Edits to a nanobody against a DNA/pantothenate metabolism flavoprotein

The target is the DNA/pantothenate metabolism flavoprotein C-terminal domain-containing protein from the Terrabacteria group.

Target sequence, possibly a single domain: MPLRGKRVLVTSGPTRTPLDAVRYITNKATGRLGSLIAEEVIRRGAHVTFVYGRGSQTPVLRGPRVNHLQLVPIETVEDLIAVFKQELPHRYDALLHPMAVLDFQPEVVRPFKTGSNVEEWVVRLVPTPKAIRLVKELAPDTFLVGFKLEIGKSLDELRQIAYDFLQRARCDLVIANDLHEIEGGQHTGYFIIPNGTVAQVVVGKEAIARALAEYLEKHLD

Starting nanobody, numbered sequentially along the chain: EVQLVESGGGLVQPGGSLRLSCAASGRTLNTYAMGWYRQAPGKGRELVAGIYASTGNAGYADSVKGRFTISRDNAKNTLYLQMNSLRPEDTAVYYCAFLAPDINYGPVERRVYWGQGTLVTVSS

The predicted pose of the binder on its target:
């Protein structure tokens, strides 16, 4: 088993933030890519802690490796940060971070239902804390794979966006995804490495998950 | 169980100051956010100020910006509201609230814990 004895932290699905007592803001992510990634690395012998947005898709496993998966549901960016602080000091070989983390949250939380008899409800949004920036601070030896989703970008634009992200977050790999909505939402994954080049191009979520697992086999000690 | 107790309310002249406190008792909470809210007679409950537990980022209703300051003491599990330059329209019952995991349902099931309120009256 190429990843036998490896411990991998996988994030998946969307975060959300309460808007009021009954409403929240979230991303459209389903958790499918993160689930496929977890399934692939588990098939190859890894143990996975799967941190996922509540209600999103989780890995489907059969056979002898069902005990290789630990599920950790979360809701908010703050929940994600708490999990990073709890888990990363305990030595993970890799963190695979396809979770769709909200970049903005309400300036204040309203723990009561907003009345429907107002003419207008204005919500000021402020930046969320940047969870990925903590990873190398907490676990400098953990192999960090970041994900960046774009729509309708040229290869040069996508490569530059992903490279800037890689440098700011100190990723060891960024998988840049280009979603072409006109063609039914096909994902193309571009593997961007620390020198800024595209190491490979992969089409489809299943193929991206397989290619990432193979990449880890070659690059984890 | 968890109880929130407000204190520091009272009668104050316009232009005066009060400091409200909200102490949480019972077991330690993994709090997501905390805030102060108020309800004047015949009105709905409205936001005054809120603070995120992990970042300390604070926000204020426009009507109190520059006059009120929210803060917290994590060691004492206590939330504060410093109210300066008080006006008659600040008269209300002030409530604190903590948004935290429901102790019966686990970390992803969130519940609002409310205090009983403390009256602030701003009058000559």
């Amino acid at each position: 088993m190429p990843l036998r004895g490896k411990r991998v932290l996988v994030t998946s699905g969307p975060t959300r933030t309460p808007l009021d007592a009954v409403r929240y803001i979230t991303n459209k992510a389903t958790g499918r890519l993160g689930s496929l990634i977890a399934e692939e690395v588990i098939r190859r012998g890894a143990h996975v802690t799967f941190v996922y947005g509540r209600g999103s898709q989780t890995p489907v496993l059969r056979g002898p490796r069902v005990n290789h998966l630990q599920l950790v549901p979360i809701e908010t960016v703050e929940d994600l940060i708490a999990v990073f602080k709890q888990e990363l000091p305990h030595r993970y070989d890799a963190l695979l971070h396809p979770m769709a983390v909200l970049d903005f949250q309400p300036e204040v939380v309203r723990p009561f239902k907003t009345g429907s008899n107002v003419e207008e409800w204005v919500v000021r949004l402020v930046p969320t804390p940047k969870a990925i920036r903590l990873v190398k601070e907490l676990a400098p030896d953990t192999f960090l794979v970041g994900f960046k989703l774009e729509i309708g970008k040229s290869l040069d634009e996508l490569r530059q966006i992903a490279y800037d992200f890689l440098q700011r977050a100190r990723c060891d790999l960024v998988i840049a995804n280009d979603l072409h909505e006109i063609e039914g939402g096909q994902h193309t994954g571009y593997f961007i490495i620390p020198n800024g080049t595209v190491a490979q191009v992969v089409v489809g979520k299943e193929a991206i998950a397989r290619a990432l697992a193979e990449y880890l086999e070659k690059h984890l000690d | 169980e968890v109880q929130l107790v407000e204190s520091g309310g009272g009668l104050v002249q316009p232009g005066g100051s009060l400091r409200l406190s909200c102490a949480a008792s019972g077991r330690t909470l993994n709090t997501y956010a905390m805030g102060w809210y108020r309800q004047a007679p015949g009105k709905g409950r409205e936001l005054v100020a809120g603070i995120y537990a992990s970042t300390g980022n604070a926000g204020y209703a426009d009507s109190v910006k520059g006059r009120f300051t929210i803060s917290r003491d994590n060691a004492k599990n206590t939330l504060y509201l410093q109210m300066n330059s008080l006006r008659p329209e600040d008269t209300a019952v002030y409530y604190c609230a903590f948004l935290a995991p429901d102790i019966n349902y686990g970390p992803v099931e969130r519940r609002v814990y409310w205090g009983q309120g403390t009256l602030v009256t701003v009058s000559s």

Every structure and every effect on binding here is a computed prediction, not a measurement.

How does S to R at position 54 alter the way the binder recognises the target? Predicted recognition worsens, so the starting design remains the current lead. Binder S54, in CDR2, rests against target E78. Arginine might seem a natural partner for that acid, but the mutant cannot be placed reliably, and the longer side chain may simply not fit.

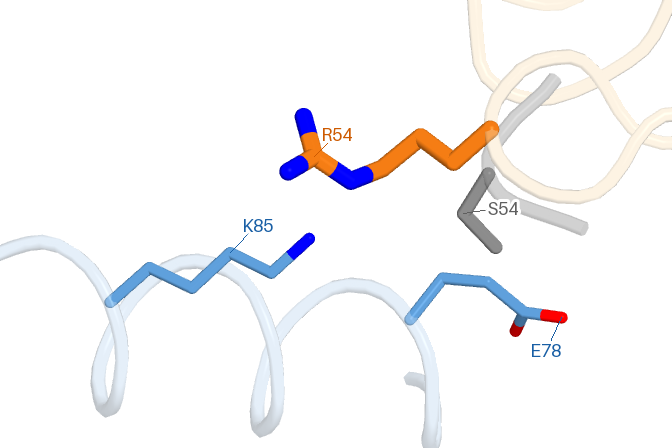
S to R at position 54, overlaid on the earlier pose, with the old side chain gray, the new one orange and target E78 and K85 blue. Throughout, dashed lines are the polar contacts of just the one model drawn; the text follows the consensus of the predictions, so the two can differ.

What does V to Y at position 108 mean for binding? It is predicted to impair it. In the current lead, this CDR3 valine lies against target R54, P73 and I74. The mutant's placement is uncertain, though a large aromatic ring could crowd a site that accommodates a compact side chain.

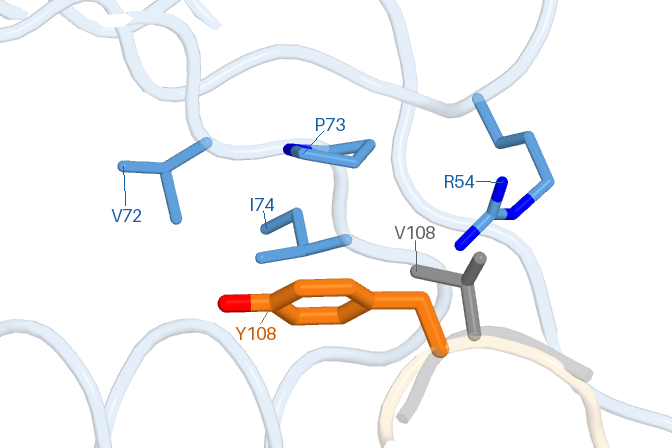
V to Y at position 108, with target R54, V72, P73 and I74.

Is complex formation favoured or disfavoured by L to T at position 99? Disfavoured, in the model. Binder L99 only grazes target P18 and V109, and the mutant gives no dependable structure. Such light contacts do not explain the loss; perhaps leucine also supports the base of CDR3.

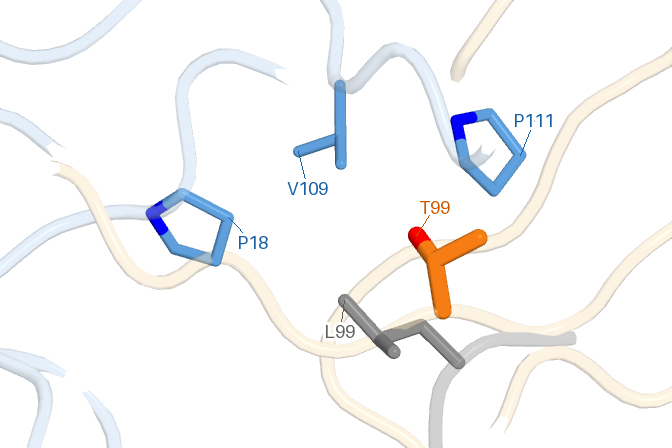
L to T at position 99, overlaid on the earlier pose, with target P18, V109 and P111.

Is V to I at position 112 a good idea for binding? No, predicted binding drops. Binder V112 sits against target P111, as do framework residues Y37 and W114. Isoleucine adds just one carbon, yet the binding geometry becomes uncertain, which suggests sensitivity to side chain shape.

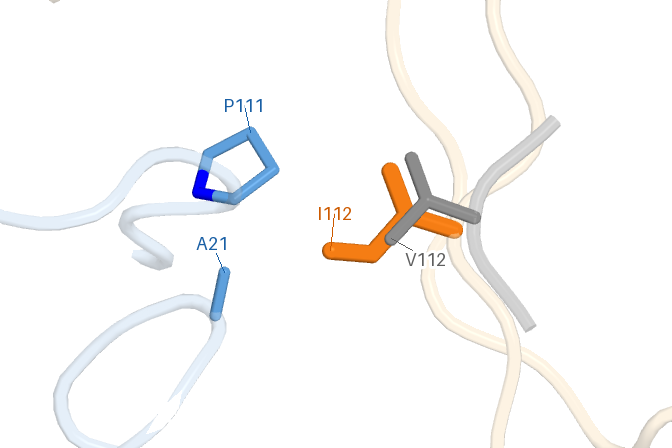
V to I at position 112, with target A21 and P111.

What does A to G at position 33 do to affinity? It is expected to reduce it. Binder A33, in CDR1, touches target V109 with its methyl group. Glycine removes that group and loosens the backbone. Either could matter, but the mutant's structure is too uncertain to say which.

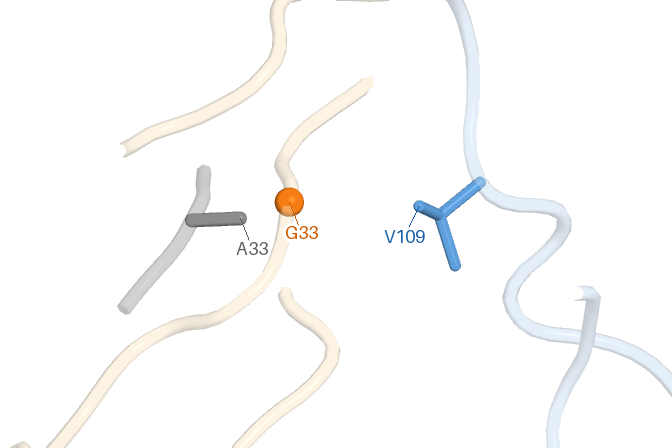
A to G at position 33, with target V109.

Were the binder to carry P to R at position 101, how would it fare? Likely better, by prediction, and this mutant becomes the current lead. The CDR3 proline has no consistent partner, whereas arginine forms a salt bridge with target D79, a plausible source of the gain. Elsewhere, binder S54 gains a hydrogen bond to target E78, and binder L99 settles against target V109 and P111. Binder Y32 gives up target T17, P18 and T76.

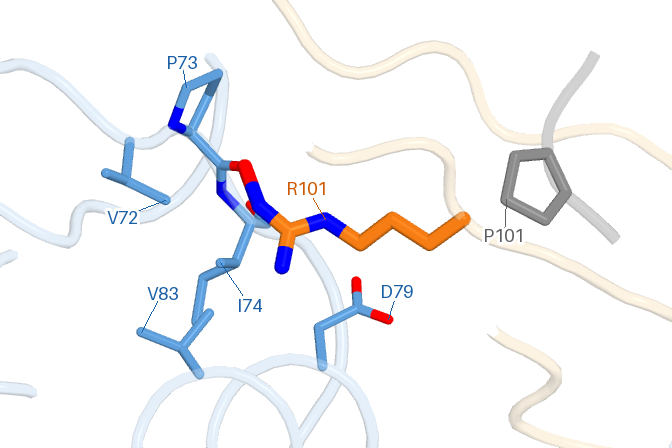
P to R at position 101, with target V72, P73, I74, D79 and V83.

How does P to S at position 107 alter recognition? Predicted recognition improves greatly, and the edit joins R101 in the current lead. The position itself hardly meets the target: proline brushes R54 and serine brushes P73. The gains lie elsewhere in CDR3, where G106 makes a backbone-to-backbone hydrogen bond with target L71, I103 meets target I74, and R101 hydrogen bonds to the backbone of target E78. Removing the rigid proline probably lets the loop settle along the target.

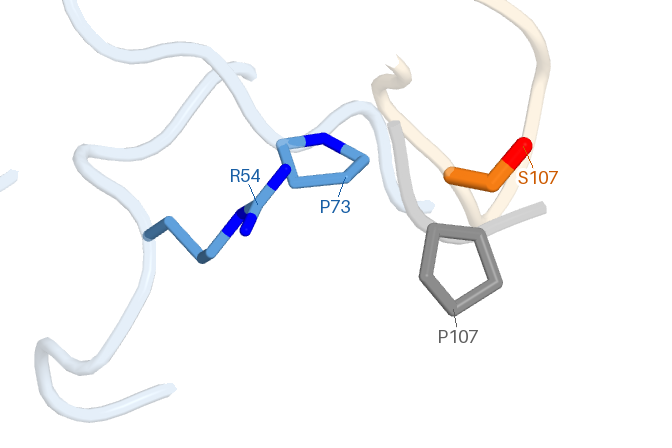
P to S at position 107, with target R54 and P73.

What does Y to E at position 52 mean for binding? It severely impairs modelled binding. This CDR2 tyrosine spans target E78, Q105 and V109 and hydrogen bonds to the backbone of target P106. The mutant finds no reliable placement, plausibly because glutamate removes the broad ring and brings a negative charge near E78.

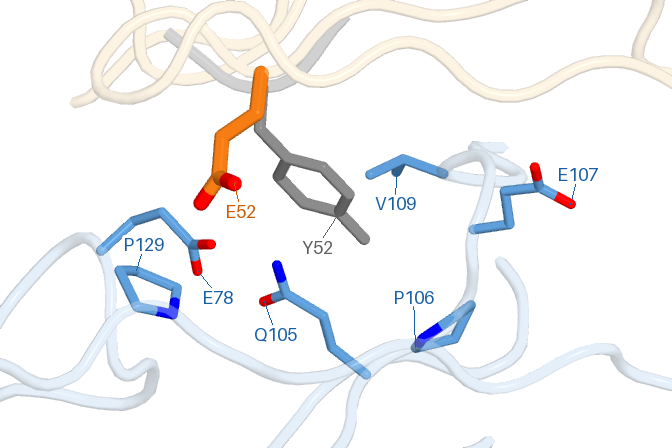
Y to E at position 52, overlaid on the earlier pose, with target E78, Q105, P106 and V109.

Is complex formation favoured or disfavoured by A to P at position 33? Strongly disfavoured, the prediction says. Proline keeps the contact with target V109 and adds E78, while binder T31 and Y32 also gain contacts. However, binder R45 leaves target F112, binder S54 leaves target I81, and binder D62 loses its salt bridge to target R124. Proline may reshape CDR1 at the expense of the wider fit.

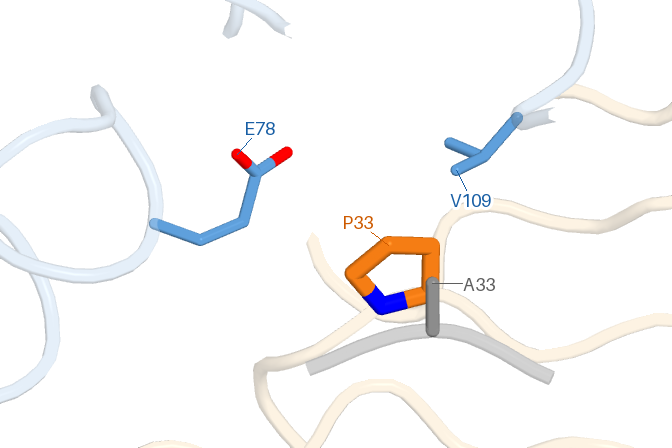
A to P at position 33, with target E78 and V109.

Is R to Y at position 101 a good idea or a bad one? A bad one, as predicted binding drops sharply. Tyrosine reaches target A82 but replaces neither the salt bridge to D79 nor the hydrogen bond to the E78 backbone. Binder I103 also trades target I74 for Q86. Since arginine outperforms both proline and tyrosine, its charge probably matters beside this acidic helix.

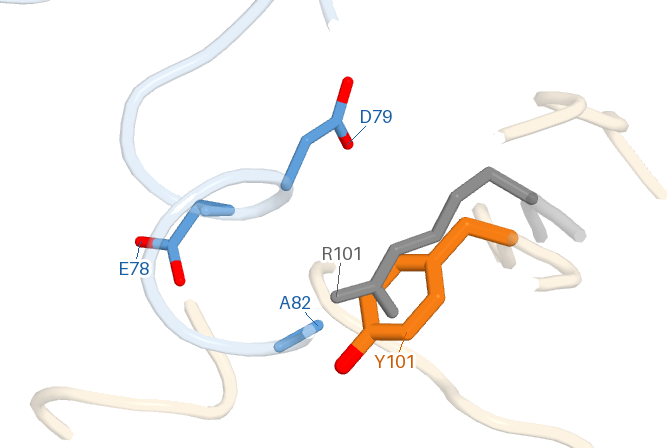
R to Y at position 101, with target E78, D79 and A82.

What does I to W at position 103 do to affinity? It reduces the computed affinity. Tryptophan retains isoleucine's contacts with target D79 and V83 but loses I74. The hydrogen bonds from binder R101 to target E78 and from binder G106 to target L71 also disappear, suggesting that the bulky ring unseats part of CDR3.

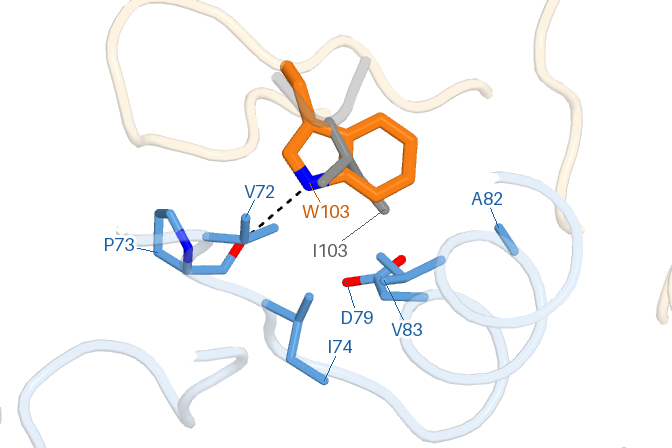
I to W at position 103, with target I74, D79 and V83.

With T to W at position 55, how would the binder compare with the current lead? It is predicted to fare worse. At this CDR2 position both side chains lean on target P129, so the larger ring gains no new partner. The contacts leave the decline unexplained.

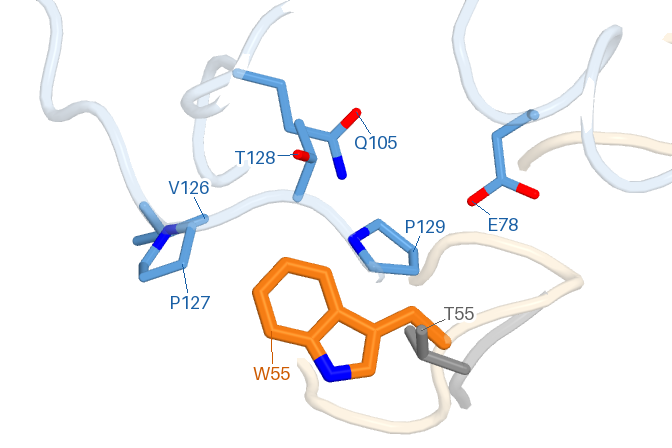
T to W at position 55, with target E78, Q105 and V126 through P129.

How does V to A at position 112 alter recognition? Modelled recognition becomes much worse. Alanine still touches target P111, but the binder shifts. Its Y32 returns to target T17, P18 and T76, while its R45, Y52 and S54 lose target F112, E78 and I81, respectively. Valine may act as a spacer that sets the binder's angle.

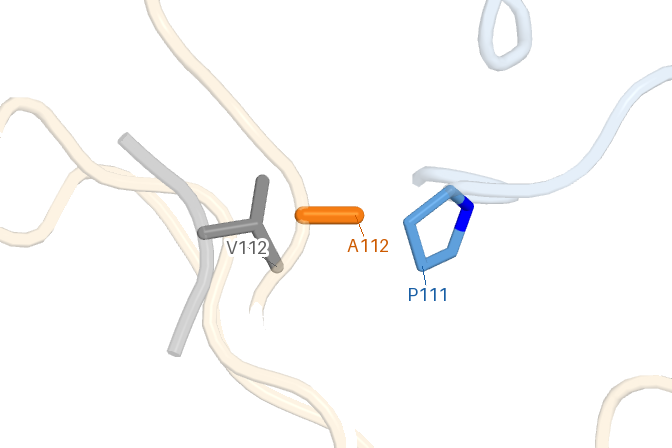
V to A at position 112, with target P111.

What does T to G at position 55 mean for binding? A large predicted loss. Glycine has no side chain to replace threonine against target P129, and the model cannot settle on a complex. As tryptophan also falls short, a modest side chain that steadies CDR2 may suit this position best.

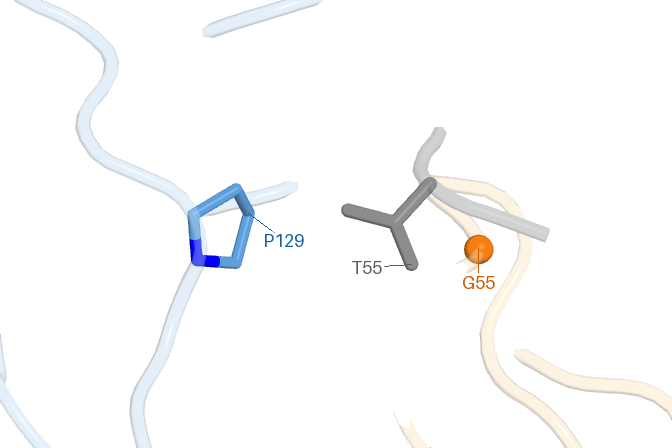
T to G at position 55, with target P129.

Is complex formation favoured or disfavoured by R to Y at position 110? Heavily disfavoured in the prediction. Binder R110, in CDR3, forms salt bridges with target E75 and D79. Tyrosine hydrogen bonds to E75 and touches target P18, but has no positive charge to offer. That loss may be why the binder shifts, giving up contacts with target E78, I81 and F112.

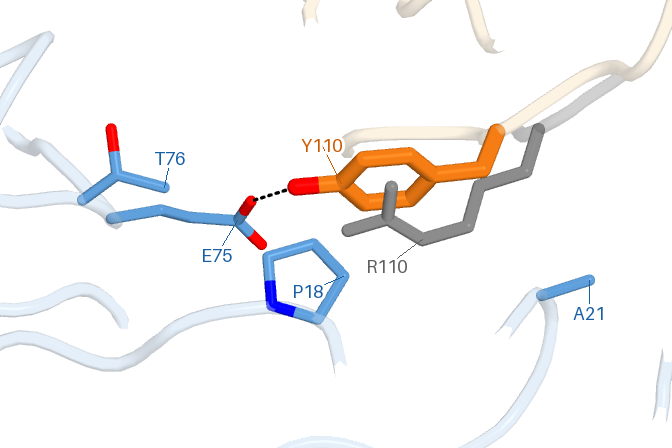
R to Y at position 110, with the old binder overlaid on the new pose, beside target P18, A21, E75 and T76.

Is V to Y at position 112 a good idea for binding? No, expected binding falls steeply. Tyrosine keeps target P111, adds A21 and hydrogen bonds to the backbone of D20. Meanwhile binder Y52, S54 and D62 lose target E78, I81 and R124, respectively. Taken with isoleucine and alanine, this suggests that valine's fit matters more than extra local contacts.

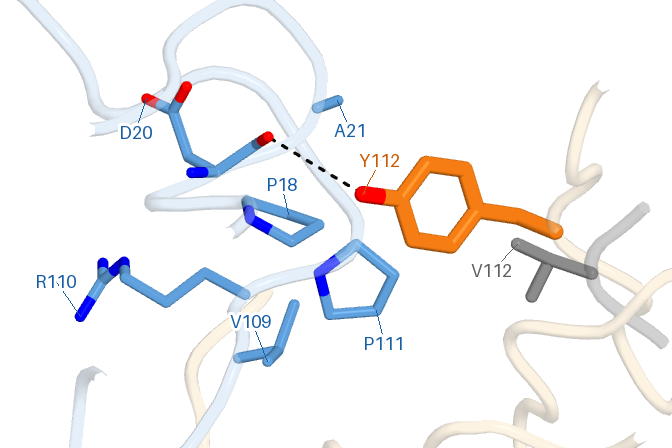
V to Y at position 112, with target D20, A21 and P111.

The best design overall carries P to R at position 101 and P to S at position 107. It is predicted to bind far better than the start, with a confidently modelled interface.

Its sequence: EVQLVESGGGLVQPGGSLRLSCAASGRTLNTYAMGWYRQAPGKGRELVAGIYASTGNAGYADSVKGRFTISRDNAKNTLYLQMNSLRPEDTAVYYCAFLARDINYGSVERRVYWGQGTLVTVSS

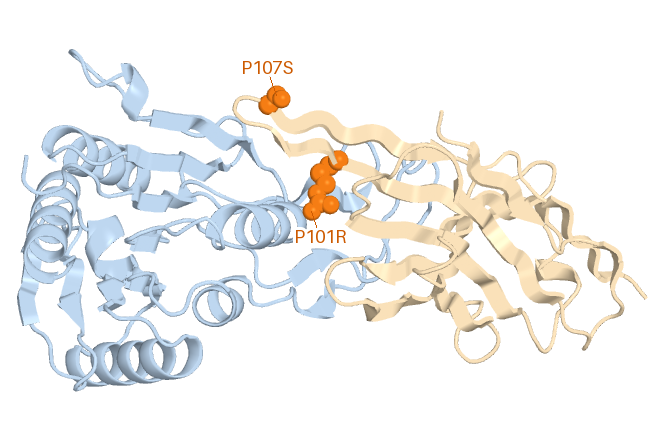
The whole final complex, with the target pale blue, the binder pale orange and the side chains that differ from the start as orange spheres.

What, then, does this target want from a binder? The predictions favour arginines at binder positions 101 and 110, facing the acidic patch around target E75 and D79. They favour serine over proline at 107, apparently so that binder G106 can pair with the backbone of target L71, and aliphatic side chains at 103 and 108 beside target I74 and P73.

Along target Q105 to F112, the predictions favour tyrosine at binder position 52, alanine at 33, leucine at 99 and valine at 112. Framework Y37, R45, L47 and W114 also contact this stretch, though no mutant tests them. Small polar side chains suit binder positions 54 and 55, next to target I81 and P129.

The predictions argue against swapping either arginine for tyrosine, placing an acid at 52, using glycine at 33 or 55 or proline at 33, and adding bulk at 54, 55, 103, 108 or 112. A new local contact is worth little in these models when the rest of the interface loosens around it.